Client: The target is a hydrogenase maturation protease from an unclassified Chloroflexota bacterium, possibly just one domain of it.

Target sequence: MTSTHQQPGTLILGIGNPLLGDDGLGVRAVDILAGCDLPPQVSVMEAGTPGWGLATWLEGWSRAIIIDAVHMGRAPGTWRRFGPQDARLIAQDEVISLHEPGLANGLELAQALDLLPEEILIYGVEPGCCEPGQELSPAVISALPELVDAILSDLWNGRTKHG

Starting minibinder: NRERRRRVRREIRETFSREEMEILSVILEILAAELLILLEEQKESGGEGVEEIKRRLRETLFMYDNVNILL

The predicted pose of the binder on its target:
């Protein structure tokens, strides 16, 4: 069922700076997804590090999947899927610090402006090294196929499977 | 629209130094945070000013986005 006030379809949004090693993992993931067979009405975009501006990227979409590097205190390449309930916890700064305070602030602002998509999922991946000029670490590269498969599963099924 | 964003970005680049844009970015963050607090207060009190505050917040975000893409 499409929202009467939102664009039908899904936004896949990669966050991060590809010039800073593993900080670019979200951009790399969306590059891979852009080459995949995707359901109709899926848009794949990279947003850099939007901070407060995340709200404007989300505006008008009925569903969004955000991919970002997240410090979770785990081994590099470990990833977690945050569902709609978990997205509210991140916006309240109660779960895990995302890439920068601006992401959490952007989600909070989107909620306050009634701009959050009806469905929102966040895939957070633990980075290894985010130094300038570095390539993606082997641990993050090794995690990407499974991450992409999980995202494709969410795209084709249209709902979270994480319980 | 794209043309409006492009025109605004050019005006910003021609008007402000990088240091001034960094200061403007901070000011816009502070304004956004203050407007968010005010928005939540108005929603709780019955919301007569909610739409105007939302409009100002969207304008603040528009400027924030256009400043930060240049930094």
């Amino acid at each position: 069922m499409t929202s009467t006030h939102q664009q039908p379809g899904t936004l896949i949004l990669g966050i991060g700076n590809p010039l800073l090693g593993d900080d670019g993992l979200g951009v790399r993931a969306v590059d891979i997804l852009a080459g995949c067979d995707l359901p109709p009405q899926v848009s794949v975009m990279e947003a850099g590090t939007p901070g407060w501006g995340l709200a404007t990227w989300l505006e008008g979409w009925s569903r969004a999947i955000i991919i970002d590097a997240v410090h979770m205190g785990r081994a590099p390449g470990t990833w977690r899927r945050f569902g709609p309930q978990d997205a509210r916890l991140i916006a309240q700064d109660e779960v895990i610090s995302l890439h920068e305070p601006g992401l959490a602030n952007g989600l909070e602002l989107a909620q306050a402006l009634d701009l959050l998509p009806e469905e929102i999922l966040i895939y957070g991946v633990e980075p290894g090294c985010c130094e300038p000029g570095q390539e993606l670490s082997p641990a993050v590269i090794s995690a990407l196929p499974e991450l992409v498969d999980a995202i494709l599963s969410d795209l084709w099924n249209g709902r979270t499977k994480h319980g | 629209n794209r043309e409006r964003r492009r025109r605004v970005r050019r005006e910003i680049r021609e008007t402000f130094s990088r240091e001034e844009m960094e200061i403007l970015s901070v000011i816009l963050e502070i304004l956004a945070a203050e407007l968010l607090i005010l928005l939540e207060e108005q929603k709780e009190s019955g919301g007569e000013g909610v739409e105007e505050i939302k409009r100002r917040l969207r304008e603040t975000l528009f400027m924030y986005d256009n400043v930060n893409i240049l930094l």

Where does the binder sit?

Consultant: Its second and third helices lie against a largely helical patch that includes the target's W52, T56, L109, A112 and L113, with acidic E108 and D114 nearby. All structures and binding outcomes here are computed predictions, not measurements.

Client: Does R58F, in the binder's third helix, make it stick better?

Consultant: Yes, predicted binding improves. R58 only grazes the target's E59, L113 and L115, whereas F58 packs against T56, E59 and L115, probably filling a partly nonpolar spot better. The pose also shifts, bringing the binder's R5 and F62 onto the target's T56. This mutant becomes the best design so far, the base and comparison for what follows.

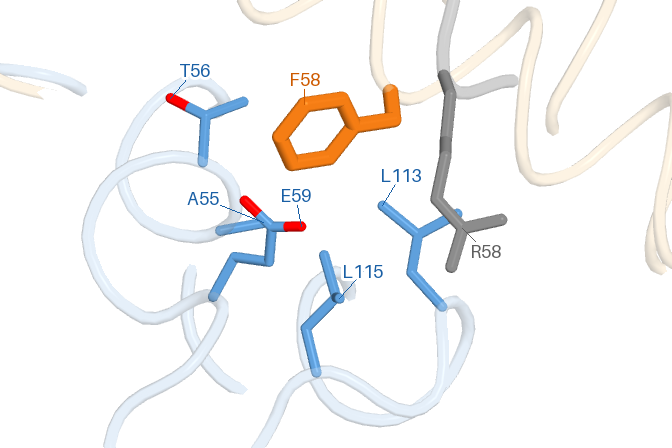
R58F near the target's T56, E59 and L115, with the old side chain gray, the new one orange and target residues blue. Only one of the repeated predictions is pictured each time, with dashes for its possible hydrogen bonds; some don't hold up in repeat predictions, and the text doesn't count them.

Client: How would you categorise E29V, in the second helix?

Consultant: As affinity-neutral in the prediction. E29 has no steady contact in this pose, and valine merely brushes the target's W52, so little is lost or gained. E29 stays.

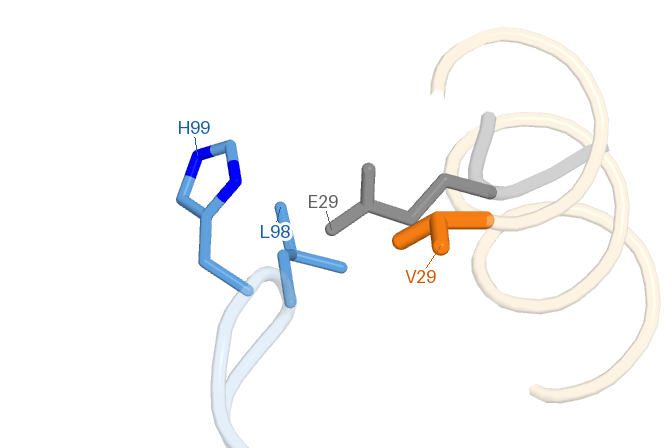
E29V with the target's L98 and H99.

Client: Consider F62S, in the third helix. Does it raise, lower or preserve binding?

Consultant: It lowers predicted binding. F62 rests on the target's T56, which the small serine hardly reaches. The binder's R5 also loses a hydrogen bond to T56, and new contacts between its E29 and the target's W52 apparently don't compensate.

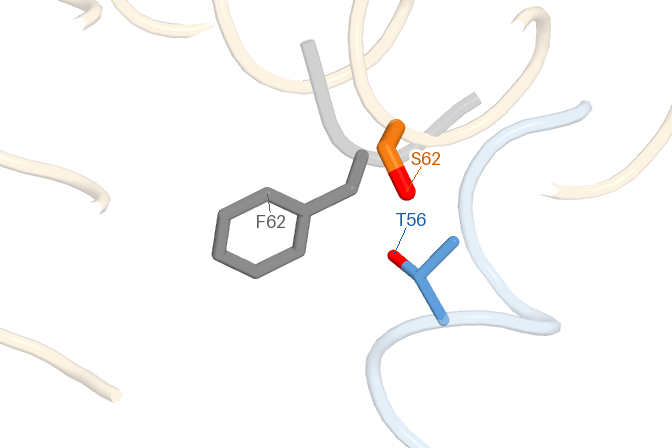
F62S beside the target's T56.

Client: With F62H instead, would the binder hold on more firmly?

Consultant: No, far less firmly, by prediction. No reliable pose emerges, so there are no new contacts to inspect. Histidine's smaller, more polar ring may be a poor substitute for phenylalanine against the target's T56.

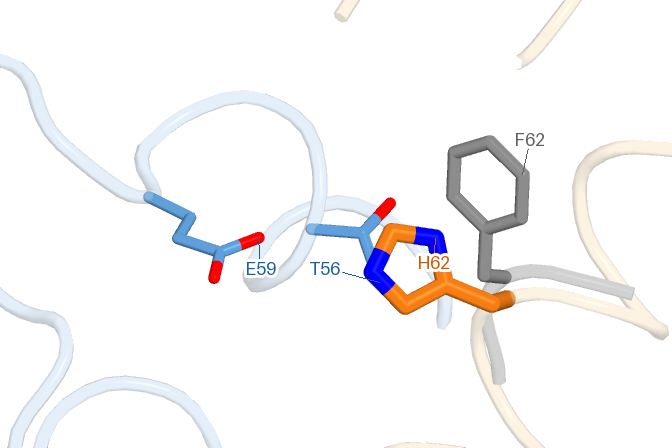
F62H with the target's T56 and E59.

Client: Does L61Y, on the same helix, improve binding?

Consultant: No, predicted binding is much worse. L61 nestles against the target's W52 and L109, while the mutant has no convincing placement. Tyrosine's bulk and hydroxyl plausibly don't fit that hydrophobic space.

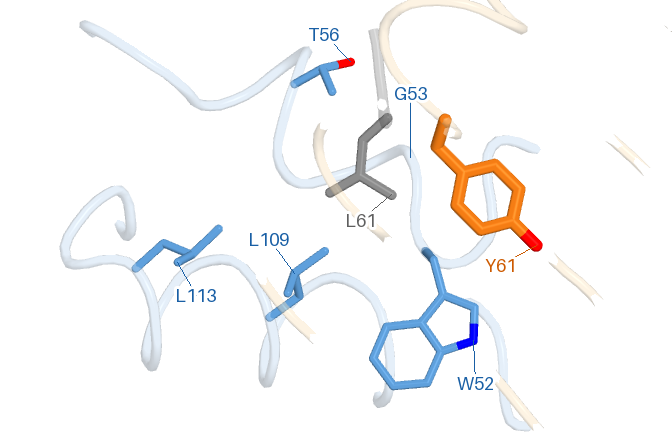
L61Y among the target's W52, T56, L109 and L113.

Client: Which category is D65N, one turn further along?

Consultant: Strongly affinity-reducing, as modelled. D65 hydrogen-bonds to the target's W57, and with asparagine the binder finds no dependable pose. The two are similar in size, so the carboxylate's charge or its strength as an acceptor may matter.

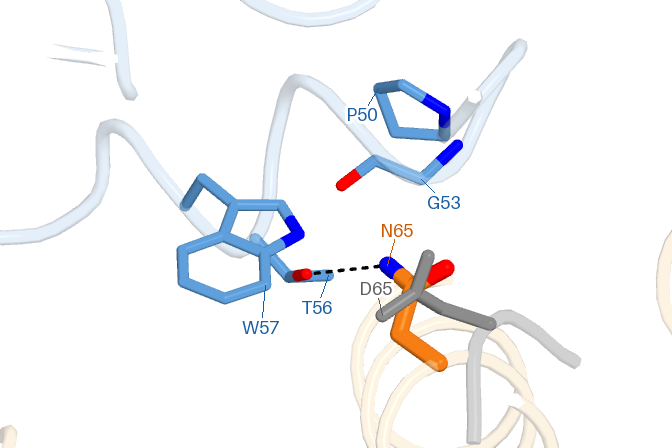
D65N near the target's P50, T56 and W57.

Client: What does R5Y, in the first helix, do to binding?

Consultant: It lowers predicted binding sharply. R5 hydrogen-bonds to both the backbone and side chain of the target's T56 and lies against W57. The mutant's pose is uncertain, but tyrosine presumably cannot match arginine's flexible reach and multiple donors.

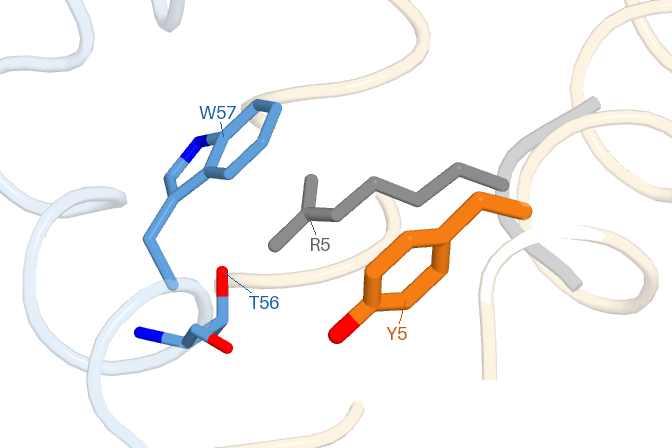
R5Y laid onto the earlier design's pose, with the target's T56 and W57.

Client: Would F58L give a firmer hold?

Consultant: No, the predicted hold is weaker. Leucine only skims the target's T56, E59 and L115, where phenylalanine packs. Being hydrophobic seems insufficient here without the ring's size.

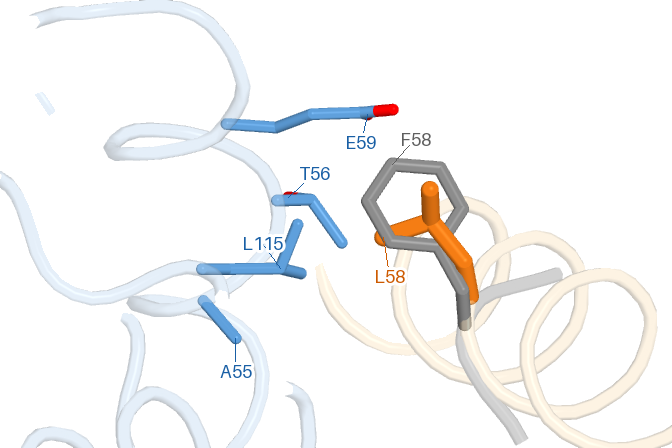
F58L with the target's T56, E59 and L115.

Client: Does L36Y, in the second helix, help the binder stick?

Consultant: Yes, binding is predicted to improve. Both side chains pack on the target's L109, and the binder's D65 gains packing against the target's W57. The larger ring may cover the surface better, though the contacts don't settle that. This is now the best design so far.

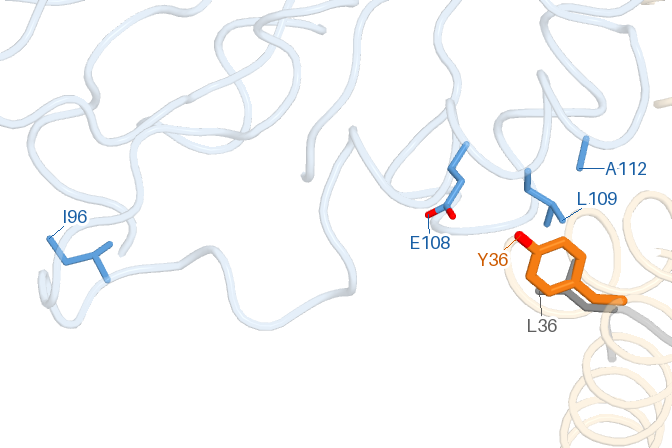
L36Y near the target's E108, L109 and A112.

Client: How would you classify F62Y?

Consultant: Affinity-neutral, as computed. Tyrosine sits on the target's T56 just as phenylalanine does. Given the serine and histidine results, the six-membered aromatic ring seems to be what counts. F62 stays.

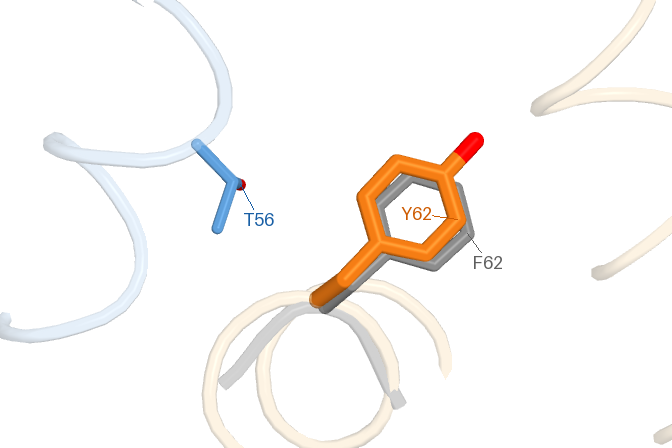
F62Y beside the target's T56.

Client: Consider I69R, near the end of the third helix. Which way does binding move?

Consultant: Upward, in the prediction. I69 has no lasting contact, but arginine forms a salt bridge with the target's E46, likely extending the interface with a long, oppositely charged side chain. The binder's E29 also settles against the target's W52. This becomes the best design so far.

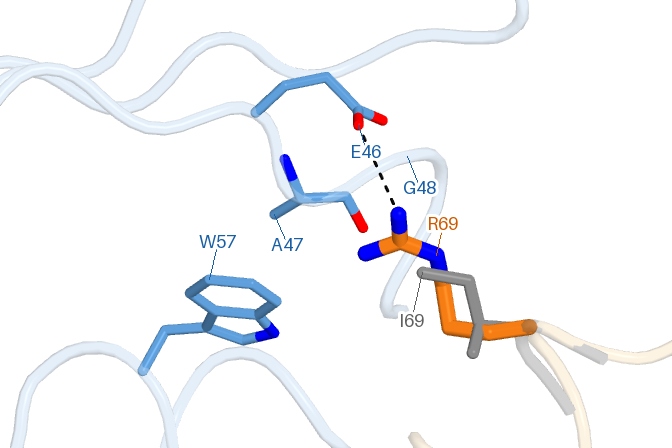
I69R with the target's E46, A47 and W57.

Client: Would the binder grip more firmly with K54R, earlier in that helix?

Consultant: No, the modelled grip weakens. K54 packs on the target's L113 and forms a salt bridge with D114. Arginine touches both and adds a hydrogen bond to the A112 backbone, but loses the salt bridge. Keeping the charge apparently isn't enough without lysine's geometry.

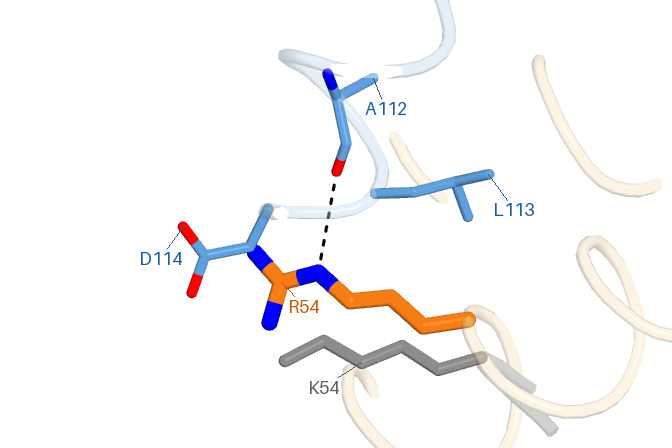
K54R with the target's A112, L113 and D114.

Client: Do S25F and I27E together, both in the second helix, improve binding?

Consultant: Yes, predicted binding improves. Neither position steadily touches the target before or after, although the binder's N68 gains a hydrogen bond to the backbone of the target's T49. The effect may be indirect, and neither mutation can be credited alone. Both join the best design so far.

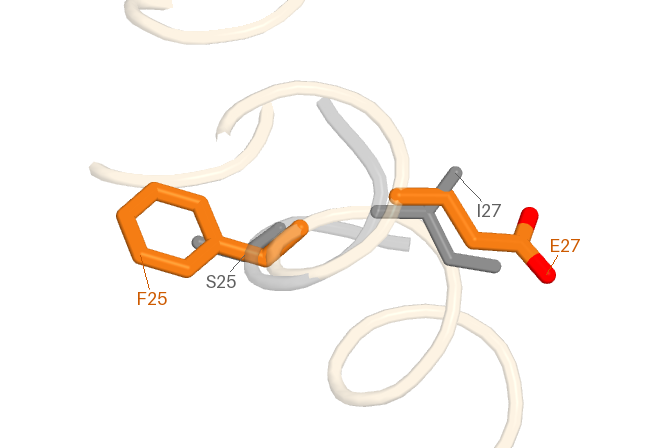
S25F and I27E, with no target residue close enough to be drawn.

Client: How do you categorise Y36M combined with F58R?

Consultant: Strongly affinity-reducing, by prediction. Y36 by now hydrogen-bonds to the target's E108 and packs on L109 and A112. Methionine keeps the packing and adds W52, but loses that bond. R58 lies on L113, giving up phenylalanine's contacts with T56, E59 and L115. The binder's R2 and R5 also lose hydrogen bonds to the target's V44 and T56, respectively. The earlier gain from R58F suggests that reversing it contributes, but the two effects can't be separated.

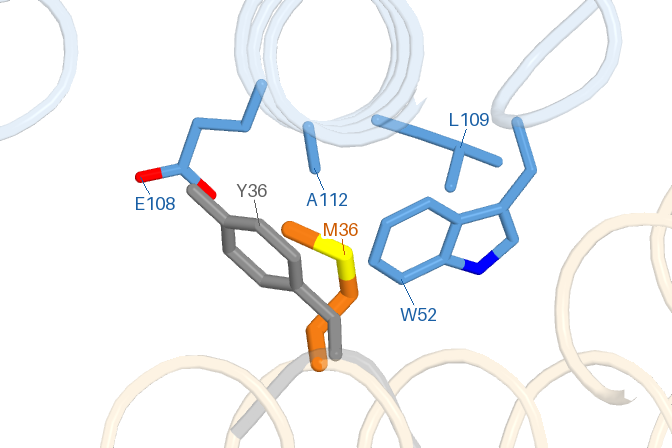
Y36M, with the old binder laid onto the new pose, near the target's W52, E108, L109 and A112.

Client: Does the third-helix pair Y64I and D65M raise, lower or preserve binding?

Consultant: It lowers predicted binding greatly. Y64's light touch on the target's P50, W52 and G53 disappears, and M65 packs on W57 without aspartate's hydrogen bond. The binder's R2 and R5 again lose their hydrogen bonds. Removing the carboxylate may be costly, as with D65N, but Y64I could share the blame.

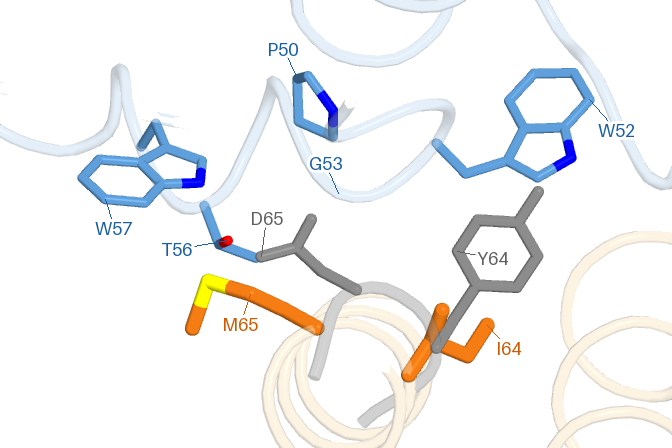
Y64I and D65M with the target's P50, W52, G53 and W57.

Client: Would D65W make the hold firmer?

Consultant: No, it is expected to be weaker. Tryptophan packs on the target's A47, P50 and W57 and hydrogen-bonds to the A47 backbone. However, aspartate's bond to W57 goes, as does one from the binder's R69 to that same backbone. The extra packing seemingly cannot repay those losses.

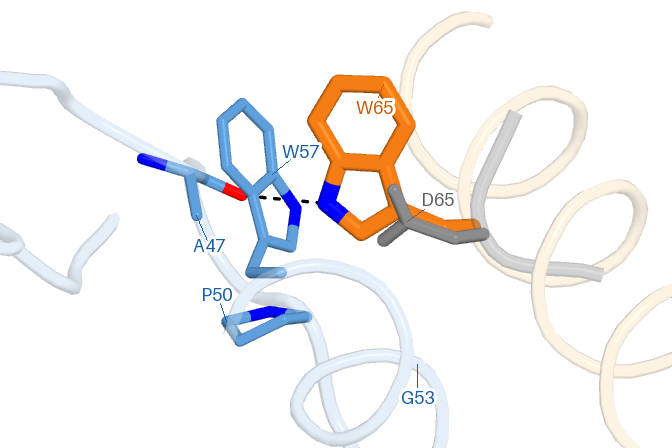
D65W among the target's A47, P50, G53 and W57.

Client: Which design is best overall?

Consultant: The one carrying S25F, I27E, L36Y, R58F and I69R. Its predicted binding is far better than the starting design's, and its interface is modelled with confidence.

Final sequence: NRERRRRVRREIRETFSREEMEILFVELEILAAELYILLEEQKESGGEGVEEIKRRLFETLFMYDNVNRLL

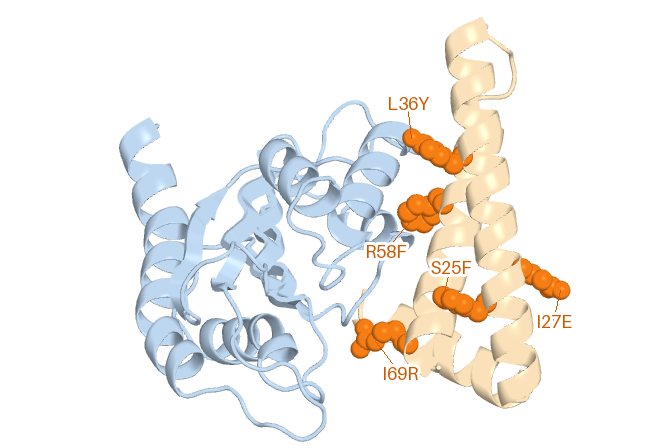
The whole final complex, with the target pale blue, the binder pale orange and side chains that differ from the start as orange spheres.

Client: So what does this target want from a binder?

Consultant: The predictions favor a closely fitted hydrophobic core. On the binder, that means leucine at 61 against the target's W52 and L109, phenylalanine at 58 against T56, E59 and L115, phenylalanine or tyrosine at 62 over T56, and tyrosine at 36 beside E108, L109 and A112.

Around that core, they favor specific polar partners: the binder's R5 for the target's T56 and W57, D65 for W57, K54 for D114, and R69 for E46.

They argue against smaller side chains at 58 or 62, tyrosine at 61 or 5, and replacing D65 with either an amide or a hydrophobic group. Even conservative swaps such as K54R and D65N weaken predicted binding, so match each side chain's shape and bonding as well as its general class.